# Fitting a nanobody to a mixed polar and hydrophobic surface

How does a binder cover hydrophobic side chains while satisfying the charges and backbone groups between them? That is the problem at this site on a bacterial restriction system protein with an Mrr-like N-terminal domain. Its helices present aromatic, aliphatic and charged residues, and its loops offer hydrogen-bonding groups that are costly to bury without a partner.

The target: MMIPDFQSIMLPLLKISEDKKEHTLQEVRNSLADYFNLTKEEKSKLLSKSKQPVFNNRVGWARTYLKKAGLLEYTPKGHFRITERGLKVLQEKPSIINVKYLKQFPELLEFIKPTKKEKKIKDKGIELLLEEKTPEDLLEIG

The starting nanobody: QVQLVESGGGLVQPGRSLRLSCAASGYDISGYAVAWYRQAPGKQRELVASINSSGRTKYADSVKGRFTISRDNGKNTVYLQMNSLKPEDTAVYYCNVRLTPYWGQGTQVTVSS

Structure prediction before any mutation:
Amino acid sequence: MMIPDFQSIMLPLLKISEDKKEHTLQEVRNSLADYFNLTKEEKSKLLSKSKQPVFNNRVGWARTYLKKAGLLEYTPKGHFRITERGLKVLQEKPSIINVKYLKQFPELLEFIKPTKKEKKIKDKGIELLLEEKTPEDLLEIG
Amino acid sequence: QVQLVESGGGLVQPGRSLRLSCAASGYDISGYAVAWYRQAPGKQRELVASINSSGRTKYADSVKGRFTISRDNGKNTVYLQMNSLKPEDTAVYYCNVRLTPYWGQGTQVTVSS
């Protein structure tokens, strides 16, 4: 079972948003599941604690990172759309958008800046750190 | 300048094989899903096969077991191996980098006695 990690989801998610329209998280989850050829089993796999689908959570994280990097913005309805920065990134025709790519944006660097506690787990990779966390968990911390 | 060039089409007898190539230039396709579509005269364009960036494939039911999509990212190229061809496979075949407006000009495949 090979569910895409959130970093591999960022580029196609941004491409779906290129139409400059508002998008919902559920809408893009459905489109991306088709884009990645996910099986019904893969779409149904749940996080052990929150019981949210693993893929849906990873799409949520991809959106969160793109938003924090300034490539997407939230709308008044709680949806999202691409920003002018996001459009300029796509005009560059990138073959990959991952966290390393997003570090060129100062806003993302502030978002991922480790606390002293988080420095201890940074060596395990960001995917392992986020495996059971949801984007909503981070909003509750603030 | 982005260009997709399909090649490998032709006229073949039923039961024979063809291999289509889609070579991209001006755009690195390694991070994208790529798909083959076909369009017969008077019909709508239909999905034939797709391959995502990790190599996972999907096929139309009408071609499963006969066609194989593959990619070579080092050559920036996607292939469609078409075995056991039937007259109903006759169409213009197009490649598309999914989620982009980039399409090839098409290559004709004709399966006829």

Every verdict on binding comes from a predicted interface, so structures and outcomes alike are computed rather than measured. Numbering is sequential along each chain and follows no antibody scheme.

At the start, the binder's CDR1 lies against target Leu11, Lys15, Tyr35 and the Lys93–Ser95 loop. CDR2 reaches Asp34, Phe36, Asn37 and Glu42, while CDR3 meets Pro12, Lys15, Ile16, Asp34 and Tyr35. Each trial mutates the best design so far, which we call the parent.

## Ala33Ser/Ser54Asn/Thr57Ala

With Ala33Ser/Ser54Asn/Thr57Ala, the modelled interface improves. In CDR1, Ala33 already rests against target Tyr35 and hydrogen-bonds to it through its own backbone. Serine keeps both interactions and adds a bond to the Tyr35 backbone. In CDR2, binder Asn52 gains contact with target Phe36, while positions 54 and 57 contribute little before or after. The new hydroxyl is a plausible cause, though it is not tested alone. We carry all three mutations forward.

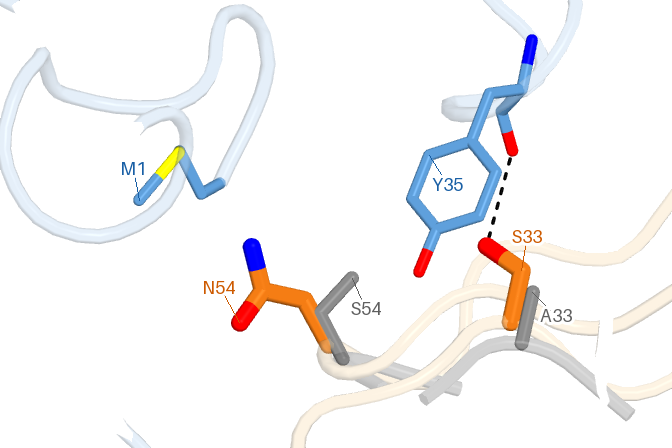
Ala33Ser and Ser54Asn with target Met1 and Tyr35, showing old side chains in gray, new ones in orange and target residues in blue. Throughout, dashed lines are the polar contacts of just the one model drawn; the discussion ignores those that don't recur across predictions.

## Gly31Ser/Tyr32Glu/Tyr102Phe

Gly31Ser/Tyr32Glu/Tyr102Phe ranks far worse, and the model cannot place it with confidence. In the parent, CDR1's Tyr32 lies against target Leu11 and Lys15 and bonds to the Pro94 backbone, whereas Gly31 and CDR3's Tyr102 only graze the target. A carboxylate beside Leu11 may be unfavorable, but we cannot separate the three effects. The parent stays.

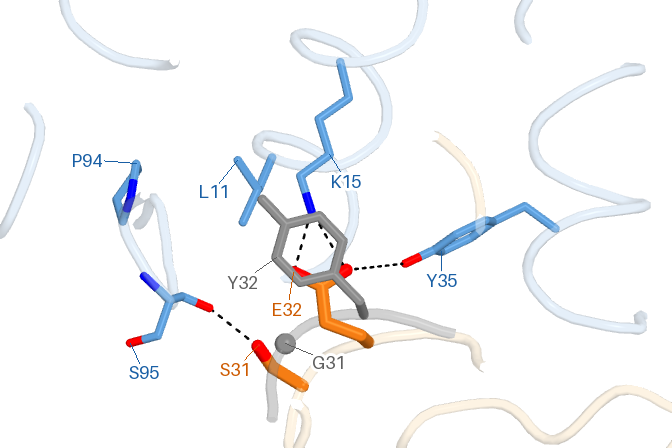
Tyr32Glu and Gly31Ser with target Leu11, Lys15, Tyr35, Pro94 and Ser95.

## Tyr32Leu/Ser33Tyr

For Tyr32Leu/Ser33Tyr, computed binding drops sharply, and no reliable pose emerges. Leucine cannot make tyrosine's hydrogen bond to target Pro94, and position 33 now carries a large ring where serine sat close against target Tyr35. Either could matter, and we keep neither.

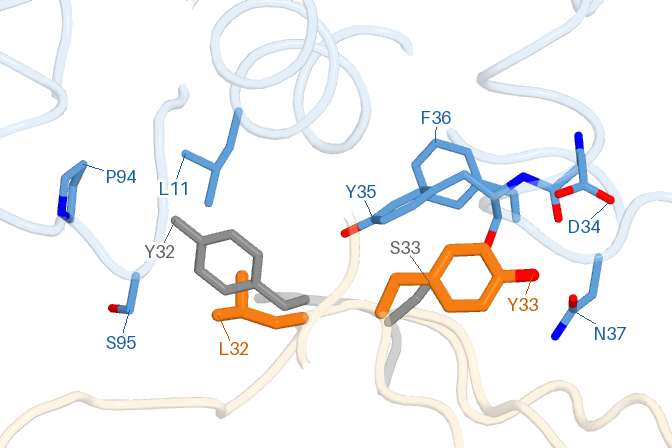
Tyr32Leu and Ser33Tyr laid onto the parent's pose, with target Leu11, Tyr35, Phe36 and Pro94.

## Ser53Asn

Ser53Asn gives a better predicted binder. Serine at this CDR2 position only brushes target Phe36, and asparagine brushes Ser8 as well. Meanwhile, binder Tyr32 loses contact with target Lys15. The gain belongs to this mutation, although the contacts do not explain it. This variant becomes the parent.

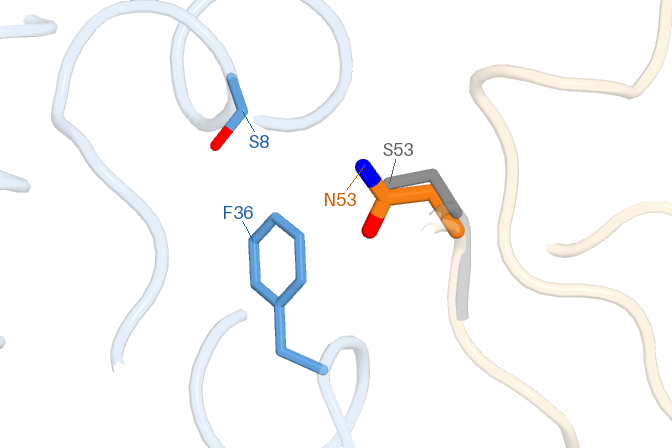
Ser53Asn with target Ser8 and Phe36.

## Ser33Met/Ser50Tyr/Asn52Trp

Ser33Met/Ser50Tyr/Asn52Trp is far less likely to bind, by the model, and its placement is uncertain. The original residues hydrogen-bond to consecutive target positions: Ser33 to Tyr35, Asn52 to the Phe36 backbone, and Ser50 to Asn37. Three bulky replacements probably crowd this close polar fit, so we stay with the parent.

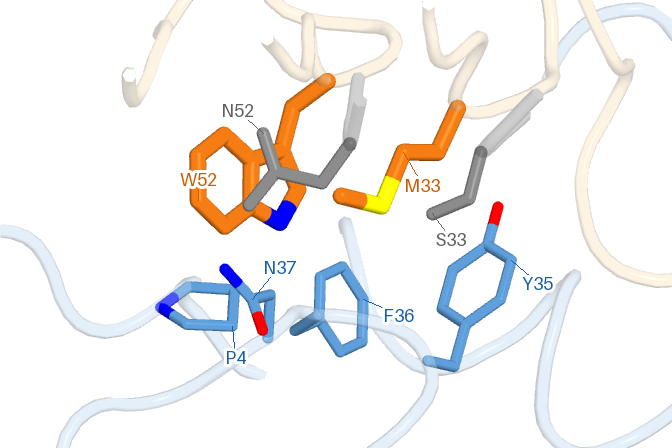
Asn52Trp and Ser33Met with target Pro4, Tyr35, Phe36 and Asn37.

## Gly31Glu/Arg56Ile

The modelled interface deteriorates greatly with Gly31Glu/Arg56Ile, leaving no dependable pose. In the parent, CDR2's Arg56 lies along target Asn37, bonds to it through its backbone and forms a salt bridge with Glu42. Isoleucine cannot make that bridge. Replacing glycine could also strain CDR1, so the cause remains open. Both mutations are dropped.

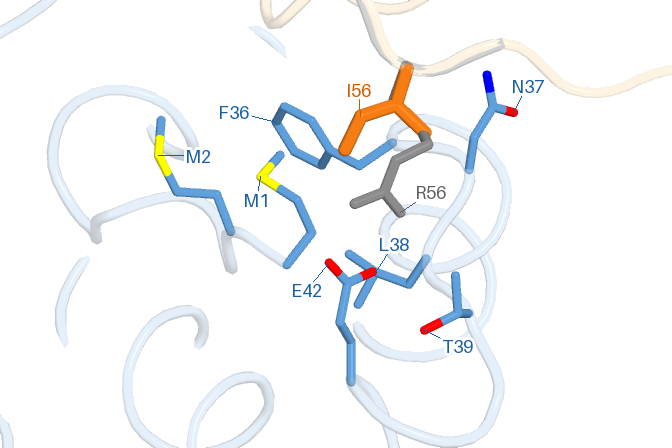
Arg56Ile laid onto the parent's pose, with target Met2, Asn37, Thr39 and Glu42.

## Thr100Leu

Thr100Leu ranks far worse than the parent. At this CDR3 position, threonine scarcely reaches target Lys15, while leucine settles against it. The binder's framework Val2 loses contact with target Lys93. These small shifts do not account for so large a fall, but they show that adding a contact need not help. Threonine stays.

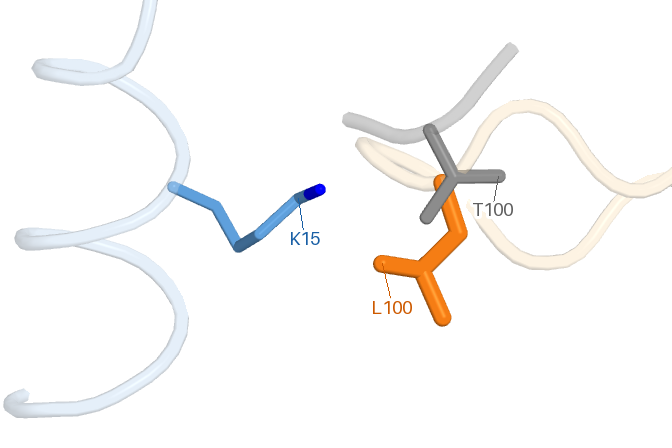
Thr100Leu with target Lys15.

## Tyr32Leu

Tyr32Leu alone leaves computed binding about the same. The hydrogen bond to the target's Pro94 backbone disappears, and leucine only skims Leu11, Tyr35 and Ser95. Elsewhere, binder Asn54 gains contact with target Met2, and binder Leu99 loses Lys15. Tyrosine thus looks dispensable, which points toward Ser33Tyr in the earlier pair, although that parent differed at position 53. We keep the parent.

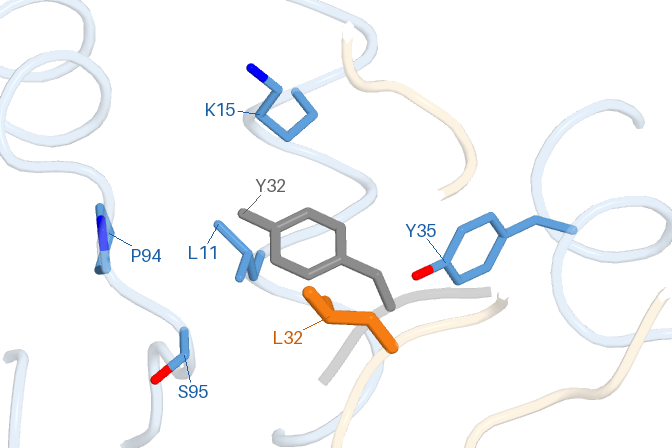
Tyr32Leu with target Leu11, Lys15, Tyr35, Pro94 and Ser95.

## Ser33Val/Arg98Tyr

Ser33Val/Arg98Tyr makes a much poorer predicted binder, with no trustworthy pose. Valine lacks serine's hydroxyl, and tyrosine lacks the charge with which CDR3's Arg98 pairs with target Asp34. Both original residues also touch target Tyr35, so the mutations may disturb one patch from two sides. Neither is retained.

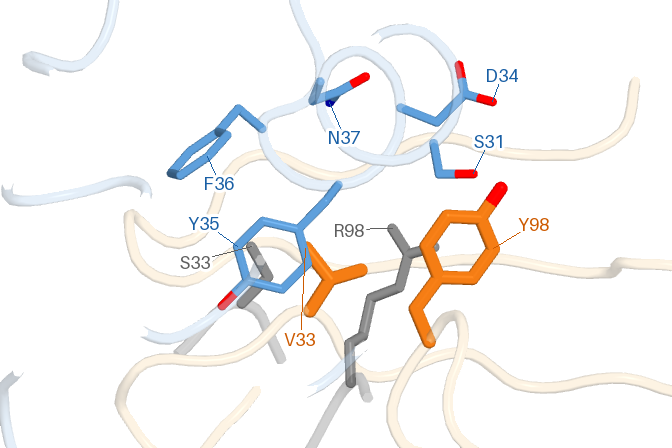
Arg98Tyr and Ser33Val with target Asp34, Tyr35, Phe36 and Asn37.

## Tyr32Phe/Asn54Leu

With Tyr32Phe/Asn54Leu, computed binding goes up. Phe32 keeps a ring against target Leu11 and also meets Ser95. It cannot bond to the Pro94 backbone, but binder Tyr27 now does. In CDR2, Asn54 had no stable partner, whereas leucine nestles against target Met2 and Pro4, a natural match for a nonpolar side chain. Binder Arg56 adds contacts with target Met2 and Thr39, while binder Val2 loses Lys93. The added hydrophobic contact may explain the gain, though the two mutations are not separated. Both enter the new parent.

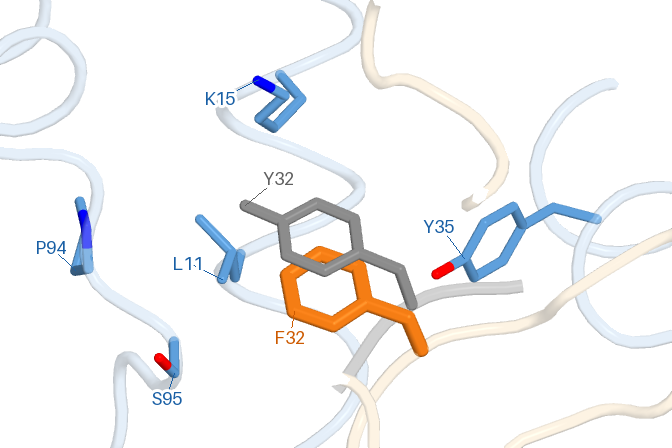
Tyr32Phe with target Leu11, Lys15, Tyr35, Pro94 and Ser95.

## Ser33Ile

Under Ser33Ile, the modelled interface deteriorates severely. Isoleucine keeps its backbone bond and contact with target Tyr35, and even reaches Phe36. But serine's extra hydrogen bond is gone, and binder Lys58 and Arg98 both lose their salt bridges to target Asp34. Since alanine was accommodated here, the likely trouble is bulk displacing neighboring interactions, which also fits the tyrosine, methionine and valine variants. Serine remains.

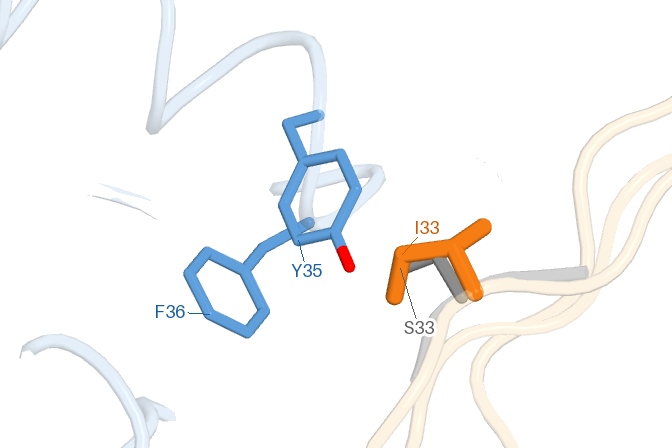
Ser33Ile with target Tyr35 and Phe36.

## Leu54Phe/Leu99His

Leu54Phe/Leu99His is much less likely to bind, by the model. Phe54 still touches target Met2 and Pro4. In CDR3, however, Leu99 spans target Pro12, Lys15, Ile16 and Tyr35, and histidine retains only the last two. Binder Thr100 picks up Lys15, but Tyr27, Phe32 and Arg56 lose their links to target Pro94, Ser95 and Met2, respectively. A polar ring probably suits this largely hydrophobic patch poorly. The parent stands.

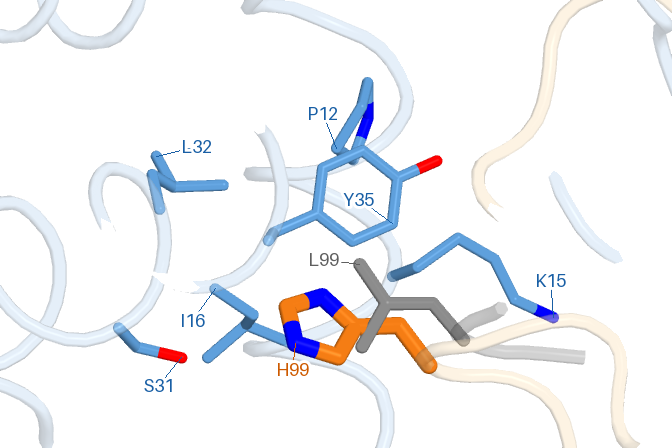
Leu99His with target Pro12, Lys15, Ile16 and Tyr35.

## Val34Met/Asn53Leu/Leu54Phe

Val34Met/Asn53Leu/Leu54Phe ranks worse. Binder position 34, in CDR1, has no lasting target contact either way. Leu53 sits more firmly against target Phe36 than asparagine did, and Phe54 retains Met2 and Pro4. Yet binder Arg56 loses contact with target Met2 and Asn37, and Tyr27 loses its bond to Pro94. Those losses may outweigh the added packing, and we set the variant aside.

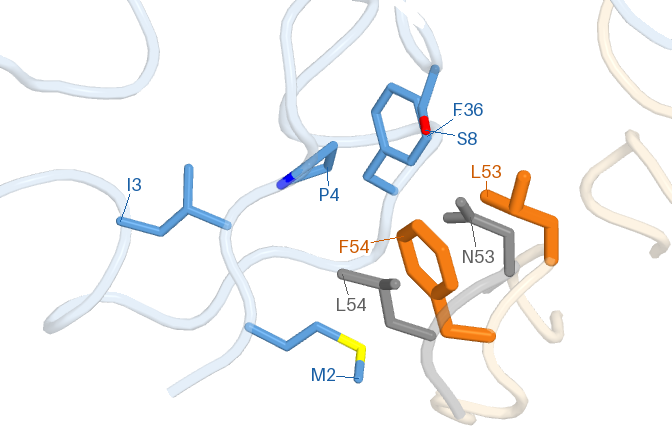
Leu54Phe and Asn53Leu with target Met2, Pro4, Ser8 and Phe36.

## Asp28Phe/Asn53Arg/Leu99Val

Computed binding falls steeply for Asp28Phe/Asn53Arg/Leu99Val, and the model finds no convincing pose. In the parent, CDR1's Asp28 only grazes target Ser95, and Asn53 is similarly peripheral. Valine may be too short to span Leu99's patch around target Pro12 and Ile16, although the two bulky additions could also interfere. None goes forward.

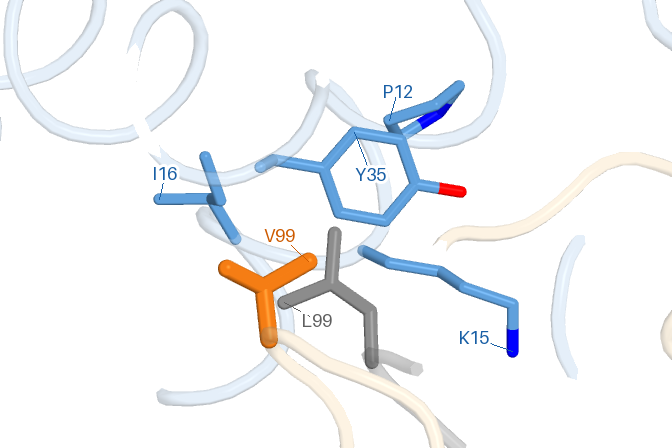
Leu99Val with target Pro12, Lys15, Ile16 and Tyr35.

## Ser33Arg/Asn52Gly

Ser33Arg/Asn52Gly yields a far poorer predicted binder that cannot be placed reliably. Arginine brings bulk and charge to the close fit against target Tyr35, while glycine removes the amide that bonds to the target's Phe36 backbone. The result is consistent with limited room at position 33, without isolating it. The parent is unchanged.

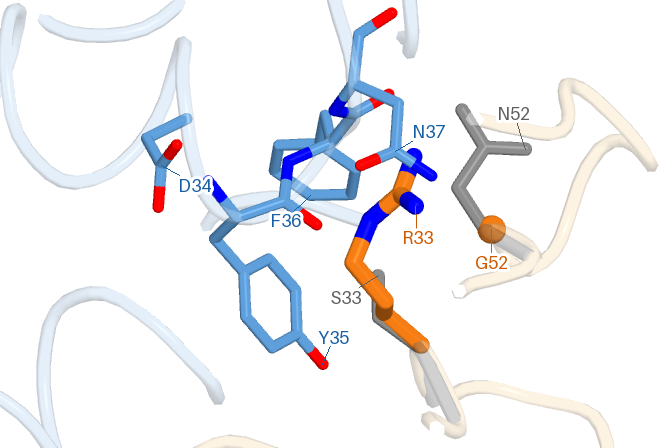
Ser33Arg and Asn52Gly laid onto the parent's pose, with target Asp34, Tyr35, Phe36 and Asn37.

## Ser50Asp/Asn53Phe

Ser50Asp/Asn53Phe ranks far below the parent, and its pose is unresolved. Ser50 bonds to target Asn37 through both backbone and side chain. Aspartate cannot donate a hydrogen bond as the hydroxyl can, and it brings a charge that may be costly to bury. Phenylalanine might also crowd target Ser8 and Phe36. We discard both.

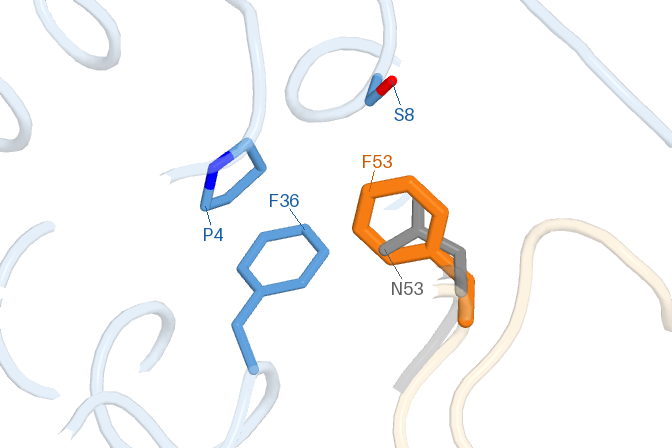
Asn53Phe with target Pro4, Ser8 and Phe36.

## Leu54Ile

Leu54Ile sends computed binding down. Isoleucine keeps target Met2 but misses Pro4, and binder Arg56 loses contact with target Met2 and Thr39. These side chains are isomers, so shape is the likely explanation: branching nearer the backbone seems to fit this patch less well. Leucine stays.

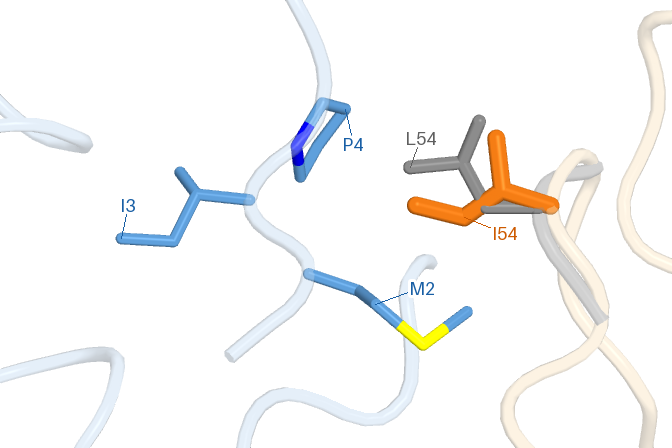
Leu54Ile with target Met2, Ile3 and Pro4.

## Asn53Gln/Leu54Phe

The modelled interface deteriorates with Asn53Gln/Leu54Phe. Glutamine brushes target Ser8 and Phe36 much as asparagine does, and Phe54 covers Met2 and Pro4. Again, binder Arg56 loses target Met2, along with Thr39. The Met2 loss accompanies every Phe54 variant, suggesting that the ring unsettles its neighbor, though it is never tested alone. We retain the parent.

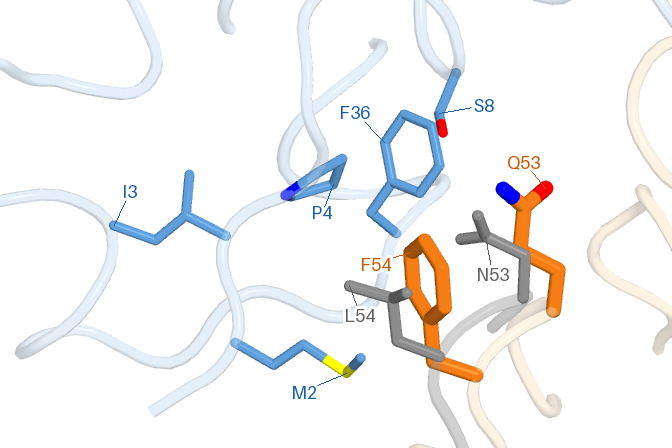
Leu54Phe and Asn53Gln with target Met2, Pro4, Ser8 and Phe36.

## What this target asks of a binder

The best design overall is: QVQLVESGGGLVQPGRSLRLSCAASGYDISGFSVAWYRQAPGKQRELVASINNLGRAKYADSVKGRFTISRDNGKNTVYLQMNSLKPEDTAVYYCNVRLTPYWGQGTQVTVSS

It differs from the start by Tyr32Phe/Ala33Ser/Ser53Asn/Ser54Leu/Thr57Ala, ranks far better, and has a confidently predicted interface.

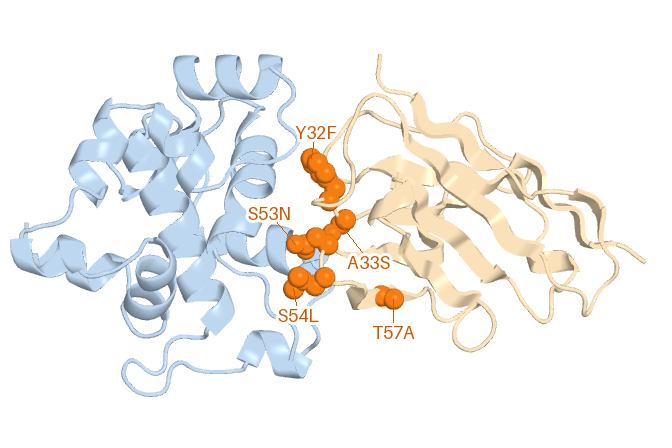
The whole final complex, with the target in pale blue, the binder in pale orange and side chains that differ from the start as orange spheres.

The predictions favor a close polar fit along target Asp34 to Asn37. Binder position 33 should be small, with serine the best supported choice, and Ser50 and Asn52 continue the hydrogen bonding. Around them, binder Lys58 and Arg98 pair with target Asp34, and Arg56 with Glu42. The evidence for keeping these neighbors comes from their contacts and from combined mutations.

Hydrophobic contacts flank this core. The model favors leucine at binder position 54 for target Met2 and Pro4, and leucine at 99 for Pro12, Lys15, Ile16 and Tyr35. Position 32 appears more forgiving, with phenylalanine, tyrosine or leucine beside target Leu11, while binder Tyr27 holds Lys93 and Pro94. Asparagine is preferred at 53 and threonine over leucine at 100, for reasons the contacts leave unclear.

Above all, the predictions argue against bulk at position 33, and against mutations that gain one contact while disrupting the salt bridges and packing around it.